# Designing a nanobody against a PaaI family thioesterase

The target is a PaaI family thioesterase from an unclassified Paraburkholderia.

Target sequence: MYFRKSERGHVVGMYVREAHRNLGQMMHGGAVCMLADTAITWASKYSRQPAVRVLTTGLTVNFMGNAEPGDWVEAHVDVLRSGKRVIFSDCRIWANAKCIAQASGQFQVMGEIDS

Starting nanobody, numbered sequentially like the target: QVQLVESGGGLVQSGDSLRLSCTASGRISSFNVLGWYRQAPGKRRELVADIFSNGDTNYADSVKGRFTISRDNTKDTVYLQMNSLKPEDTAVYYCNAKDHRLYQGYWGKGTQVTVSS

Modelled complex:
Amino acid sequence: MYFRKSERGHVVGMYVREAHRNLGQMMHGGAVCMLADTAITWASKYSRQPAVRVLTTGLTVNFMGNAEPGDWVEAHVDVLRSGKRVIFSDCRIWANAKCIAQASGQFQVMGEIDS
Amino acid sequence: QVQLVESGGGLVQSGDSLRLSCTASGRISSFNVLGWYRQAPGKRRELVADIFSNGDTNYADSVKGRFTISRDNTKDTVYLQMNSLKPEDTAVYYCNAKDHRLYQGYWGKGTQVTVSS
């Protein structure tokens, strides 16, 4: 996956591969969920310095559209609150600048990551 | 209703430079991401470059070091400076704006760039 900075979080992107295809020849909903989980978790862990270990306690994904094999898809993550015990983040997933999903995540802080 | 209008496309020779402009009917400072995409005949539309509201930029590997995206909020315009153009850069180039709050993307109608060998 490819990472880059954004205004309030991280951008994680991937190309849709044939293995991500559902029966309707579109990006599988499970692959969308995996991108969302990866992106939101990453942004939440690194939402502050030093970075923290987190445990996912909730993930919701709302599907709005589709992507096809060969499309570039990317999650734009916004860390909504980075609290001492709980982090809330969401993302919007874009395929060729069409929003295909929105996701929200809740994470329990498990401690700091030593670097 | 935001309208995006591209300009600056044309026919050029390999190695030439070209600067694309995209002017918005609304304030571009209100968008989270502004970008340029391109579509060559028989290919899917691909991201070329984008710029975030905080100034961060991203480029496709095929254009890194040759293309530069920039914005001028006072003119509500985003630019793509394309240097060392190659025939492989031949495509219709589209301007895009993303509003993360409204989950809405806006497209321009595109401008043709043709690079002859």
């Amino acid at each position: 996956m490819y990472f880059r900075k954004s205004e309030r979080g991280h951008v994680v992107g991937m190309y849709v591969r044939e293995a991500h295809r559902n029966l309707g020849q579109m990006m599988h909903g499970g692959a969308v969920c995996m991108l969302a989980d990866t992106a939101i978790t990453w942004a939440s862990k690194y939402s502050r310095q030093p970075a923290v270990r987190v445990l996912t306690t909730g993930l919701t994904v709302n599907f709005m559209g589709n992507a096809e094999p060969g499309d570039w898809v990317e999650a734009h993550v916004d860390v909504l609150r980075s609290g001492k015990r709980v982090i809330f983040s969401d993302c919007r997933i874009w395929a060729n600048a069409k929003c295909i999903a929105q996701a929200s995540g809740q994470f329990q802080v498990m401690g700091e990551i030593d670097s | 209703q935001v309208q995006l209008v591209e300009s600056g496309g044309g026919l050029v020779q390999s190695g030439d430079s070209l600067r694309l402009s995209c002017t918005a009917s609304g304030r571009i400072s209100s968008f989270n991401v502004l970008g340029w995409y391109r579509q060559a005949p028989g290919k899917r539309r691909e991201l070329v470059a984008d710029i975030f509201s905080n100034g961060d930029t991203n480029y496709a590997d095929s254009v890194k070091g040759r293309f530069t995206i920039s914005r001028d909020n006072t003119k509500d315009t985003v630019y793509l400076q394309m240097n060392s153009l190659k025939p492989e850069d031949t495509a219709v180039y589209y301007c895009n704006a993303k509003d993360h709050r409204l989950y809405q993307g806006y497209w321009g109608k595109g401008t043709q760039v043709t690079v002859s060998s």

Every structure and outcome here is computed, and none comes from a binding experiment.

## K98R

What happens when the binder's CDR3 residue Lys98 becomes arginine? Computed binding goes down. The lysine lies against the target's Trp94 and Ala97, whereas the mutant cannot be placed reliably. Arginine keeps the charge, so its broader tip may be the obstacle.

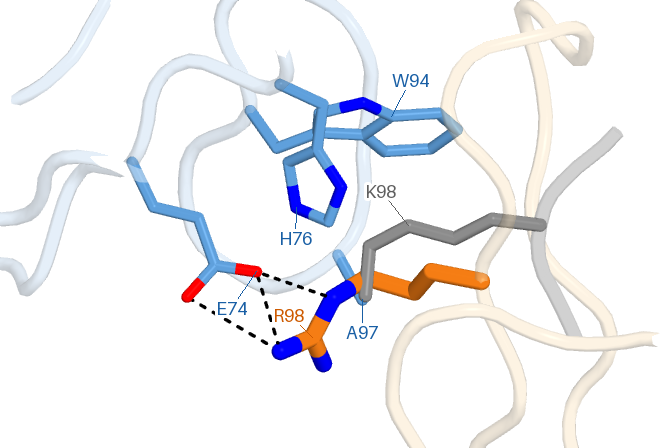
K98R near target Glu74, His76, Trp94 and Ala97, with the old side chain gray, the new one orange and target residues blue. Here and below, any dashes link polar atoms that lie close in one sampled model; the text counts only contacts that most of the models share.

## S53P+N96D

How do proline in CDR2 and aspartate in CDR3 fare together? Predicted affinity rises, and this mutant becomes the parent sequence, the base for further replacements.

Binder Ser53 hydrogen-bonds to target Glu7, while Pro53 has no lasting contact. Binder Asp96 only grazes target Ala97, as the asparagine did, and now target Asn96 too. The nanobody shifts, giving up some CDR2 packing while its framework gains contacts with target Glu74 and Tyr15. That repositioning may explain the gain, but neither replacement can be credited alone.

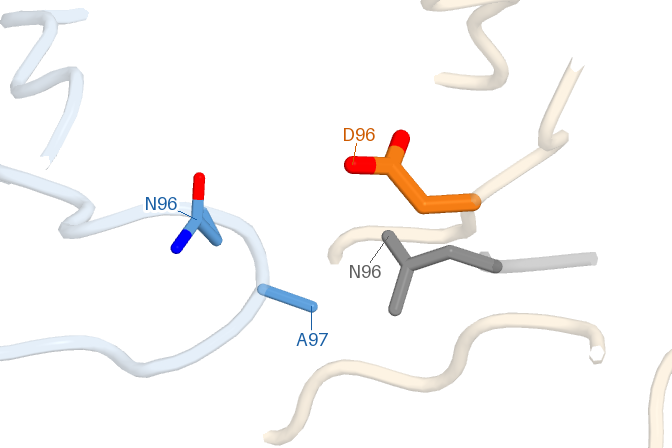
The binder's N96D beside target Asn96 and Ala97.

## K98I

What does isoleucine do at binder position 98? It brings a large predicted loss. Lys98 now rests against target His76 and Trp94, and the mutant has no dependable binding mode. Since arginine also loses, the site probably favors lysine's particular combination of slender chain and charged tip.

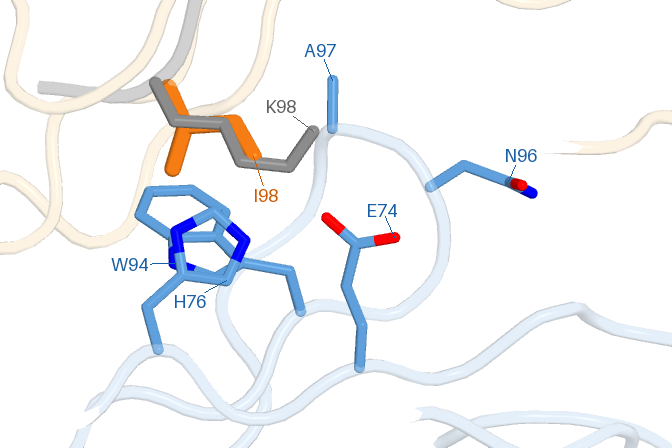
K98I overlaid on the parent pose, near target Glu74, His76 and Trp94.

## D99V

And valine for the neighboring Asp99? Predicted affinity falls sharply. The aspartate merely brushes target Trp94, yet with valine the complex becomes uncertain. Direct contacts do not explain this; Asp99 may help shape CDR3.

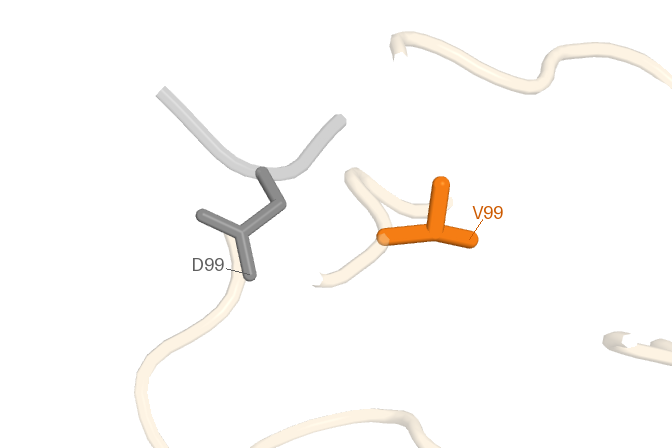
D99V overlaid on the parent pose, with no target residue close enough to draw.

## Y106I

What follows when CDR3's Tyr106 becomes isoleucine? Computed binding drops steeply, and no reliable arrangement emerges. The tyrosine's faint contact with target Ala97 hardly accounts for that, so its ring may support the binder's own loop.

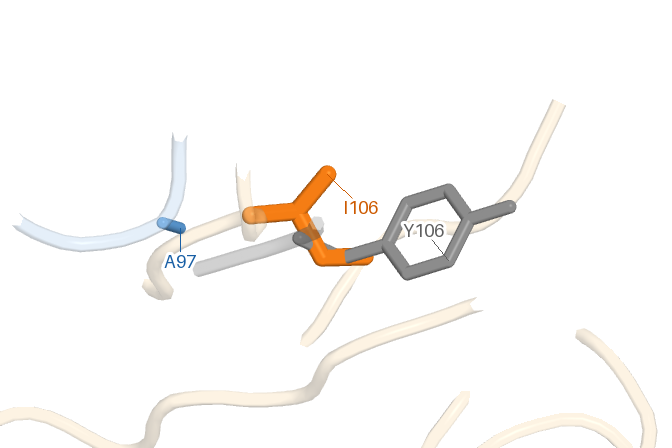
Y106I overlaid on the parent pose, near target Ala97.

## Y59F+D99F

How does the binder respond to phenylalanine in both CDR2 and CDR3? The result is a large predicted loss, with no trustworthy pose. Tyr59 has no persistent target contact here, and Asp99 only skims target Trp94. The valine mutant makes position 99 the suspect, although removing the hydroxyl from Tyr59 could contribute.

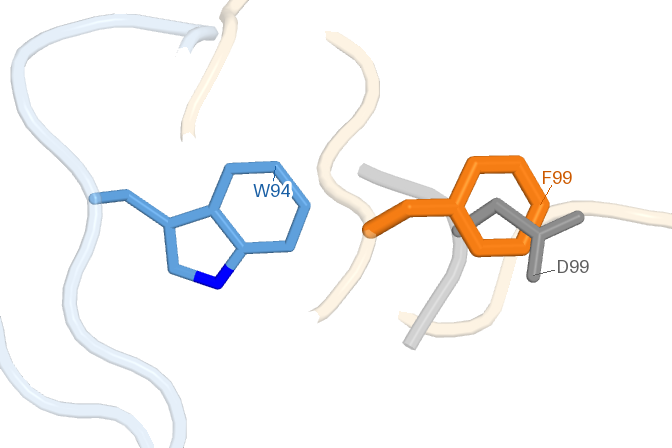
D99F overlaid on the parent pose, near target Trp94.

## K98Y+Y103E

What if CDR3 takes tyrosine at 98 and glutamate at 103? Predicted affinity falls a long way. In the parent sequence, Lys98 meets target His76 and Trp94, while Tyr103 lies across target Met64, Arg92, Cys99 and Gln102. The mutant cannot be confidently positioned. Either replacement could be responsible, as one removes the lysine and the other trades a broad ring for a charge.

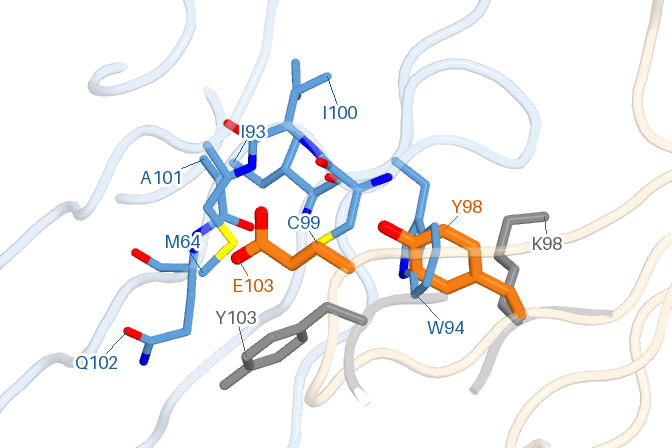
K98Y+Y103E overlaid on the parent pose, near target Met64, Trp94, Cys99 and Gln102.

## N58L+H100D

Where do leucine in CDR2 and aspartate in CDR3 lead? Computed binding goes up strongly, and both enter the parent sequence.

Binder Asn58 touches target Ser6; Leu58 also reaches Arg4 and Trp72, whose ring suits a nonpolar partner. Binder Asp100 keeps the histidine's hydrogen bond to target His76 and adds bonds to Trp94 and, through backbone, Arg92. A carboxylate is a natural fit among hydrogen-bond donors and beside a positive charge.

The framework adjusts too: binder Tyr37 trades target Glu74 for Trp72, while binder Arg44 leaves Tyr15 and forms a salt bridge with Glu68. The two replacements' shares of the gain cannot be separated.

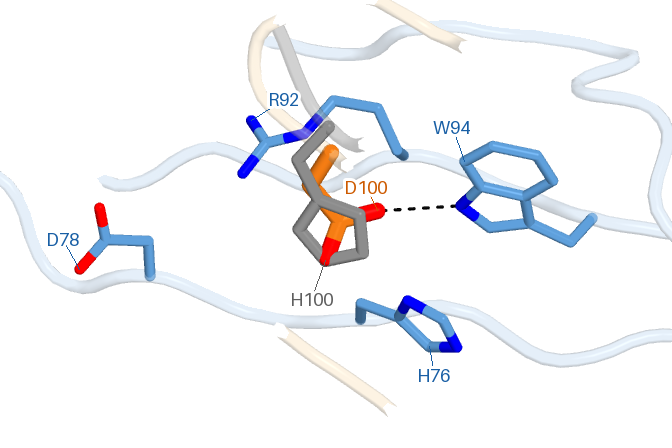
H100D among target His76, Asp78, Arg92 and Trp94.

## N54Q+Y103E

What comes of pairing glutamine in CDR2 with glutamate in CDR3? A large predicted loss follows, leaving the pose unresolved. Binder Asn54 uses its backbone to bond with target Arg8, and Tyr103 still covers the patch around target Met64. Both mutants containing Y103E lose heavily, which suggests the ring matters, though neither isolates it.

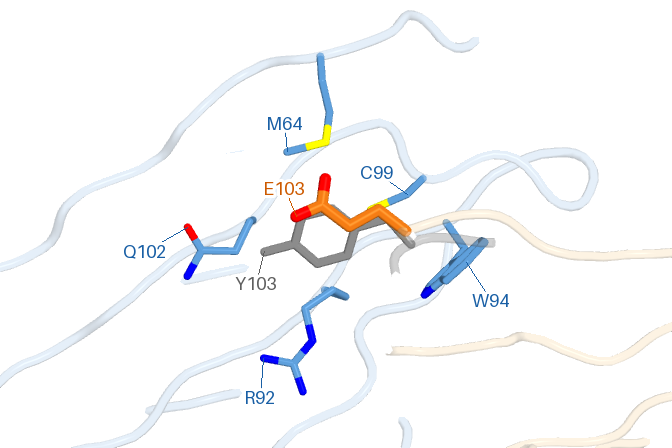
Y103E overlaid on the parent pose, near target Met64, Arg92, Cys99 and Gln102.

## D99E

What is the effect of lengthening binder Asp99 to glutamate? Predicted affinity falls markedly. Both residues just graze target Trp94, but hydrogen bonds vanish elsewhere, from binder Leu47, Asn54 and Asp56 to target Tyr15, Arg8 and Ser6, respectively. Charge alone seems insufficient: aspartate's exact geometry may hold CDR3 in a shape that seats the whole nanobody.

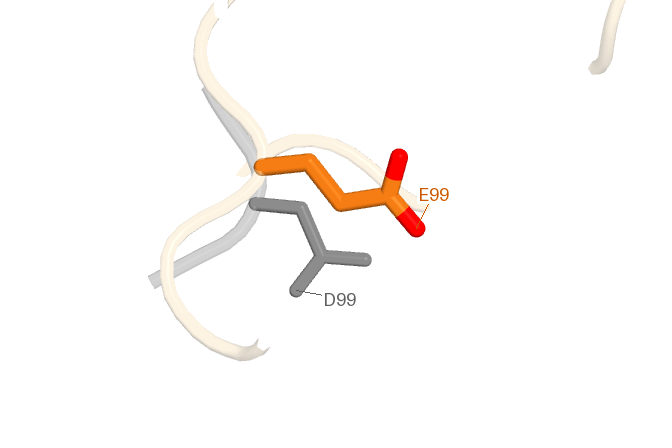
D99E, with no target residue near enough to appear.

## D100Y+Y106L

How does CDR3 fare with tyrosine at 100 and leucine at 106? Computed binding goes far down, and the placement becomes unreliable. Tyrosine removes the compact carboxylate bonded to target His76 and Trp94. Leucine removes a ring that scarcely meets target Ala97, but whose earlier replacement was costly. Either could explain the outcome.

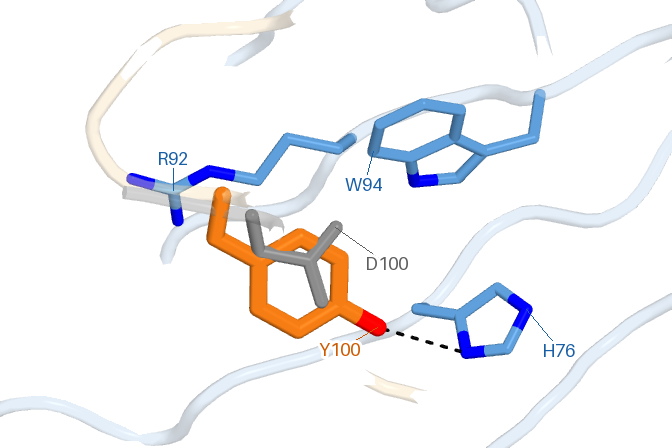
D100Y beside target His76, Arg92 and Trp94.

## N54G+D56L

What do glycine and leucine do together in CDR2? They give a predicted loss. Binder Asp56 hydrogen-bonds to target Ser6 and His10 and to the loop backbone from Glu7 through His10. Leucine cannot supply that polar network and simply leans against Arg4, Lys5 and Ser6. Gly54 loses the backbone bond to target Arg8, and binder Thr57 loses its bond to Glu7. A looser hold on this loop is the likely cause.

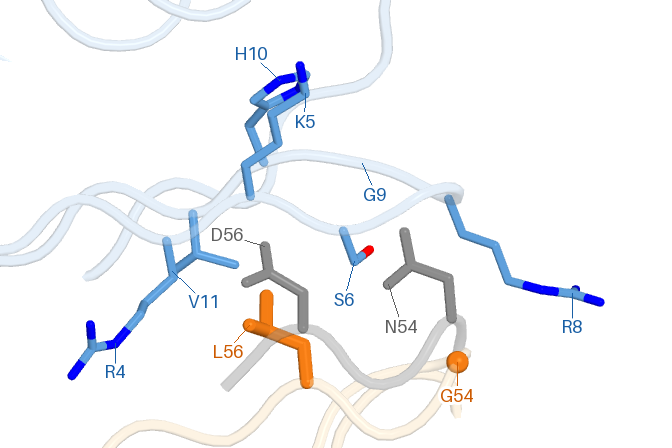
N54G+D56L beside the target stretch from Arg4 to Val11.

## F52S+D99Y

What about serine in CDR2 with tyrosine in CDR3? Predicted affinity drops sharply, with no settled pose. Serine removes the binder ring that rests against target His10, while tyrosine displaces Asp99, which only brushes target Trp94. Every other mutant at 99 also loses, so this says little about serine at 52.

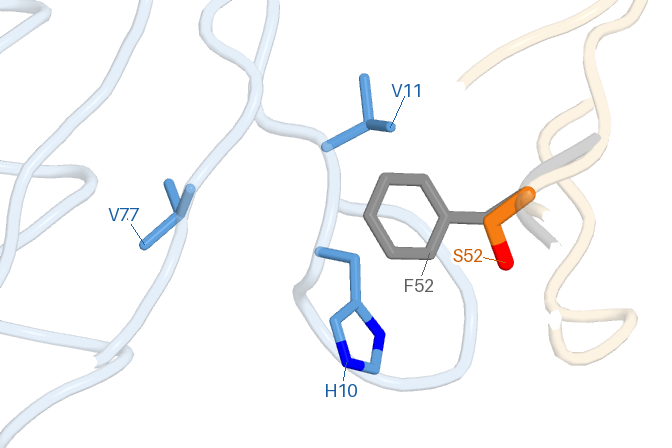
F52S overlaid on the parent pose, near target His10, Val11 and Val77.

## F52L

How does leucine compare with phenylalanine at CDR2 position 52? It yields a predicted gain and joins the parent sequence. The phenylalanine contacts target His10, whereas leucine reaches both His10 and Val11, although binder Asp56 loses some packing against His10. The smaller, branched side chain probably fits this spot more snugly while staying nonpolar.

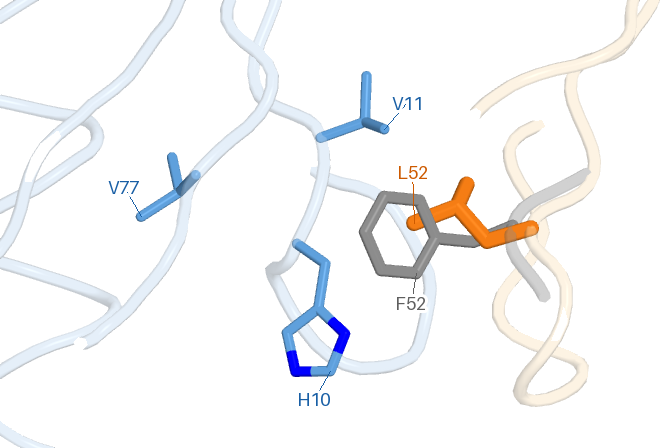
F52L beside target His10, Val11 and Val77.

## D56N+G105S

What results from asparagine in CDR2 and serine in CDR3? Computed binding goes down substantially. Binder Ser105 improves on glycine's light contact with target Trp94 and Ala97, even bonding to the Ala97 backbone. However, binder Asn56 exchanges the aspartate's network for a bond to the target Lys5 backbone, and neighboring Asn54 and Thr57 lose their hydrogen bonds. As with leucine at 56, the loop may be missing its carboxylate, though serine could share the blame.

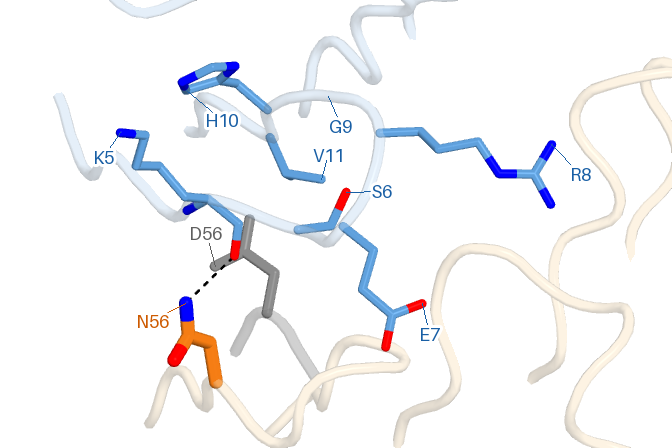
D56N beside the target stretch from Lys5 to Val11.

## N54G+T57K

How do glycine at 54 and lysine at 57 affect CDR2? The predicted loss is large. Binder Asn54 bonds to target Arg8 and His10, and Thr57 pairs backbone to backbone with target Glu7. Neither new residue keeps a stable contact, and binder Leu52 and Asp56 also lose part of their hold. CDR2 may depend on its shape as much as its side chains, but the pair hides which replacement matters more.

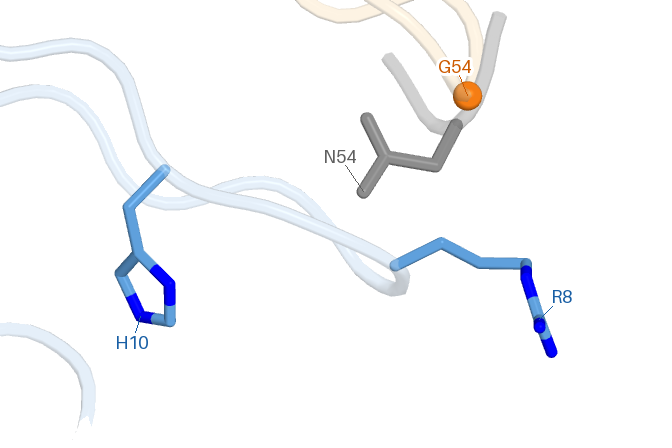
N54G near target Arg8 and His10.

## What this target wants from a binder

The best design carries F52L+S53P+N58L+N96D+H100D, with a confidently modelled interface and a large predicted gain over the start.

Final nanobody: QVQLVESGGGLVQSGDSLRLSCTASGRISSFNVLGWYRQAPGKRRELVADILPNGDTLYADSVKGRFTISRDNTKDTVYLQMNSLKPEDTAVYYCDAKDDRLYQGYWGKGTQVTVSS

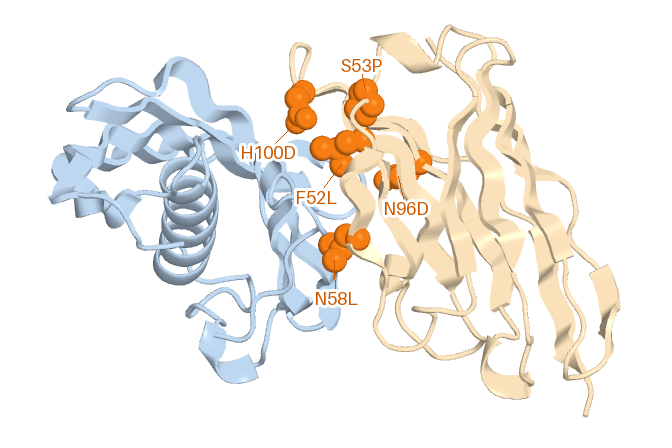
The final complex, with the target pale blue, the binder pale orange and side chains that differ from the start as orange spheres.

In CDR2, the predictions favor polar residues along the target's Ser6 to His10 loop: Asp56 at the center, supported by Asn54 and the Thr57 backbone. Nonpolar leucines flank them, Leu52 against target His10 and Val11, and Leu58 against Ser6 and Trp72. Binder framework residues Tyr37 and Leu47 also cover Trp72, while Arg44 pairs with target Glu68 and Asp71.

In CDR3, they favor a slender positive Lys98, which in the final model lies against target His76 and Trp94 and forms a salt bridge with Glu74. A small acidic Asp100 complements target His76, Arg92 and Trp94, and aromatic Tyr103 covers Met64, Arg92 and Cys99. Support for Leu58, Asp100, Tyr103 and the polar CDR2 residues comes from paired replacements, so their individual roles are less certain.

The predictions argue against stripping CDR2 of its hydrogen bonds, and against assuming that similar residues are interchangeable, as K98R and D99E show. They also favor keeping Asp99 and Tyr106, which hardly touch the target but whose replacement is computed to be costly.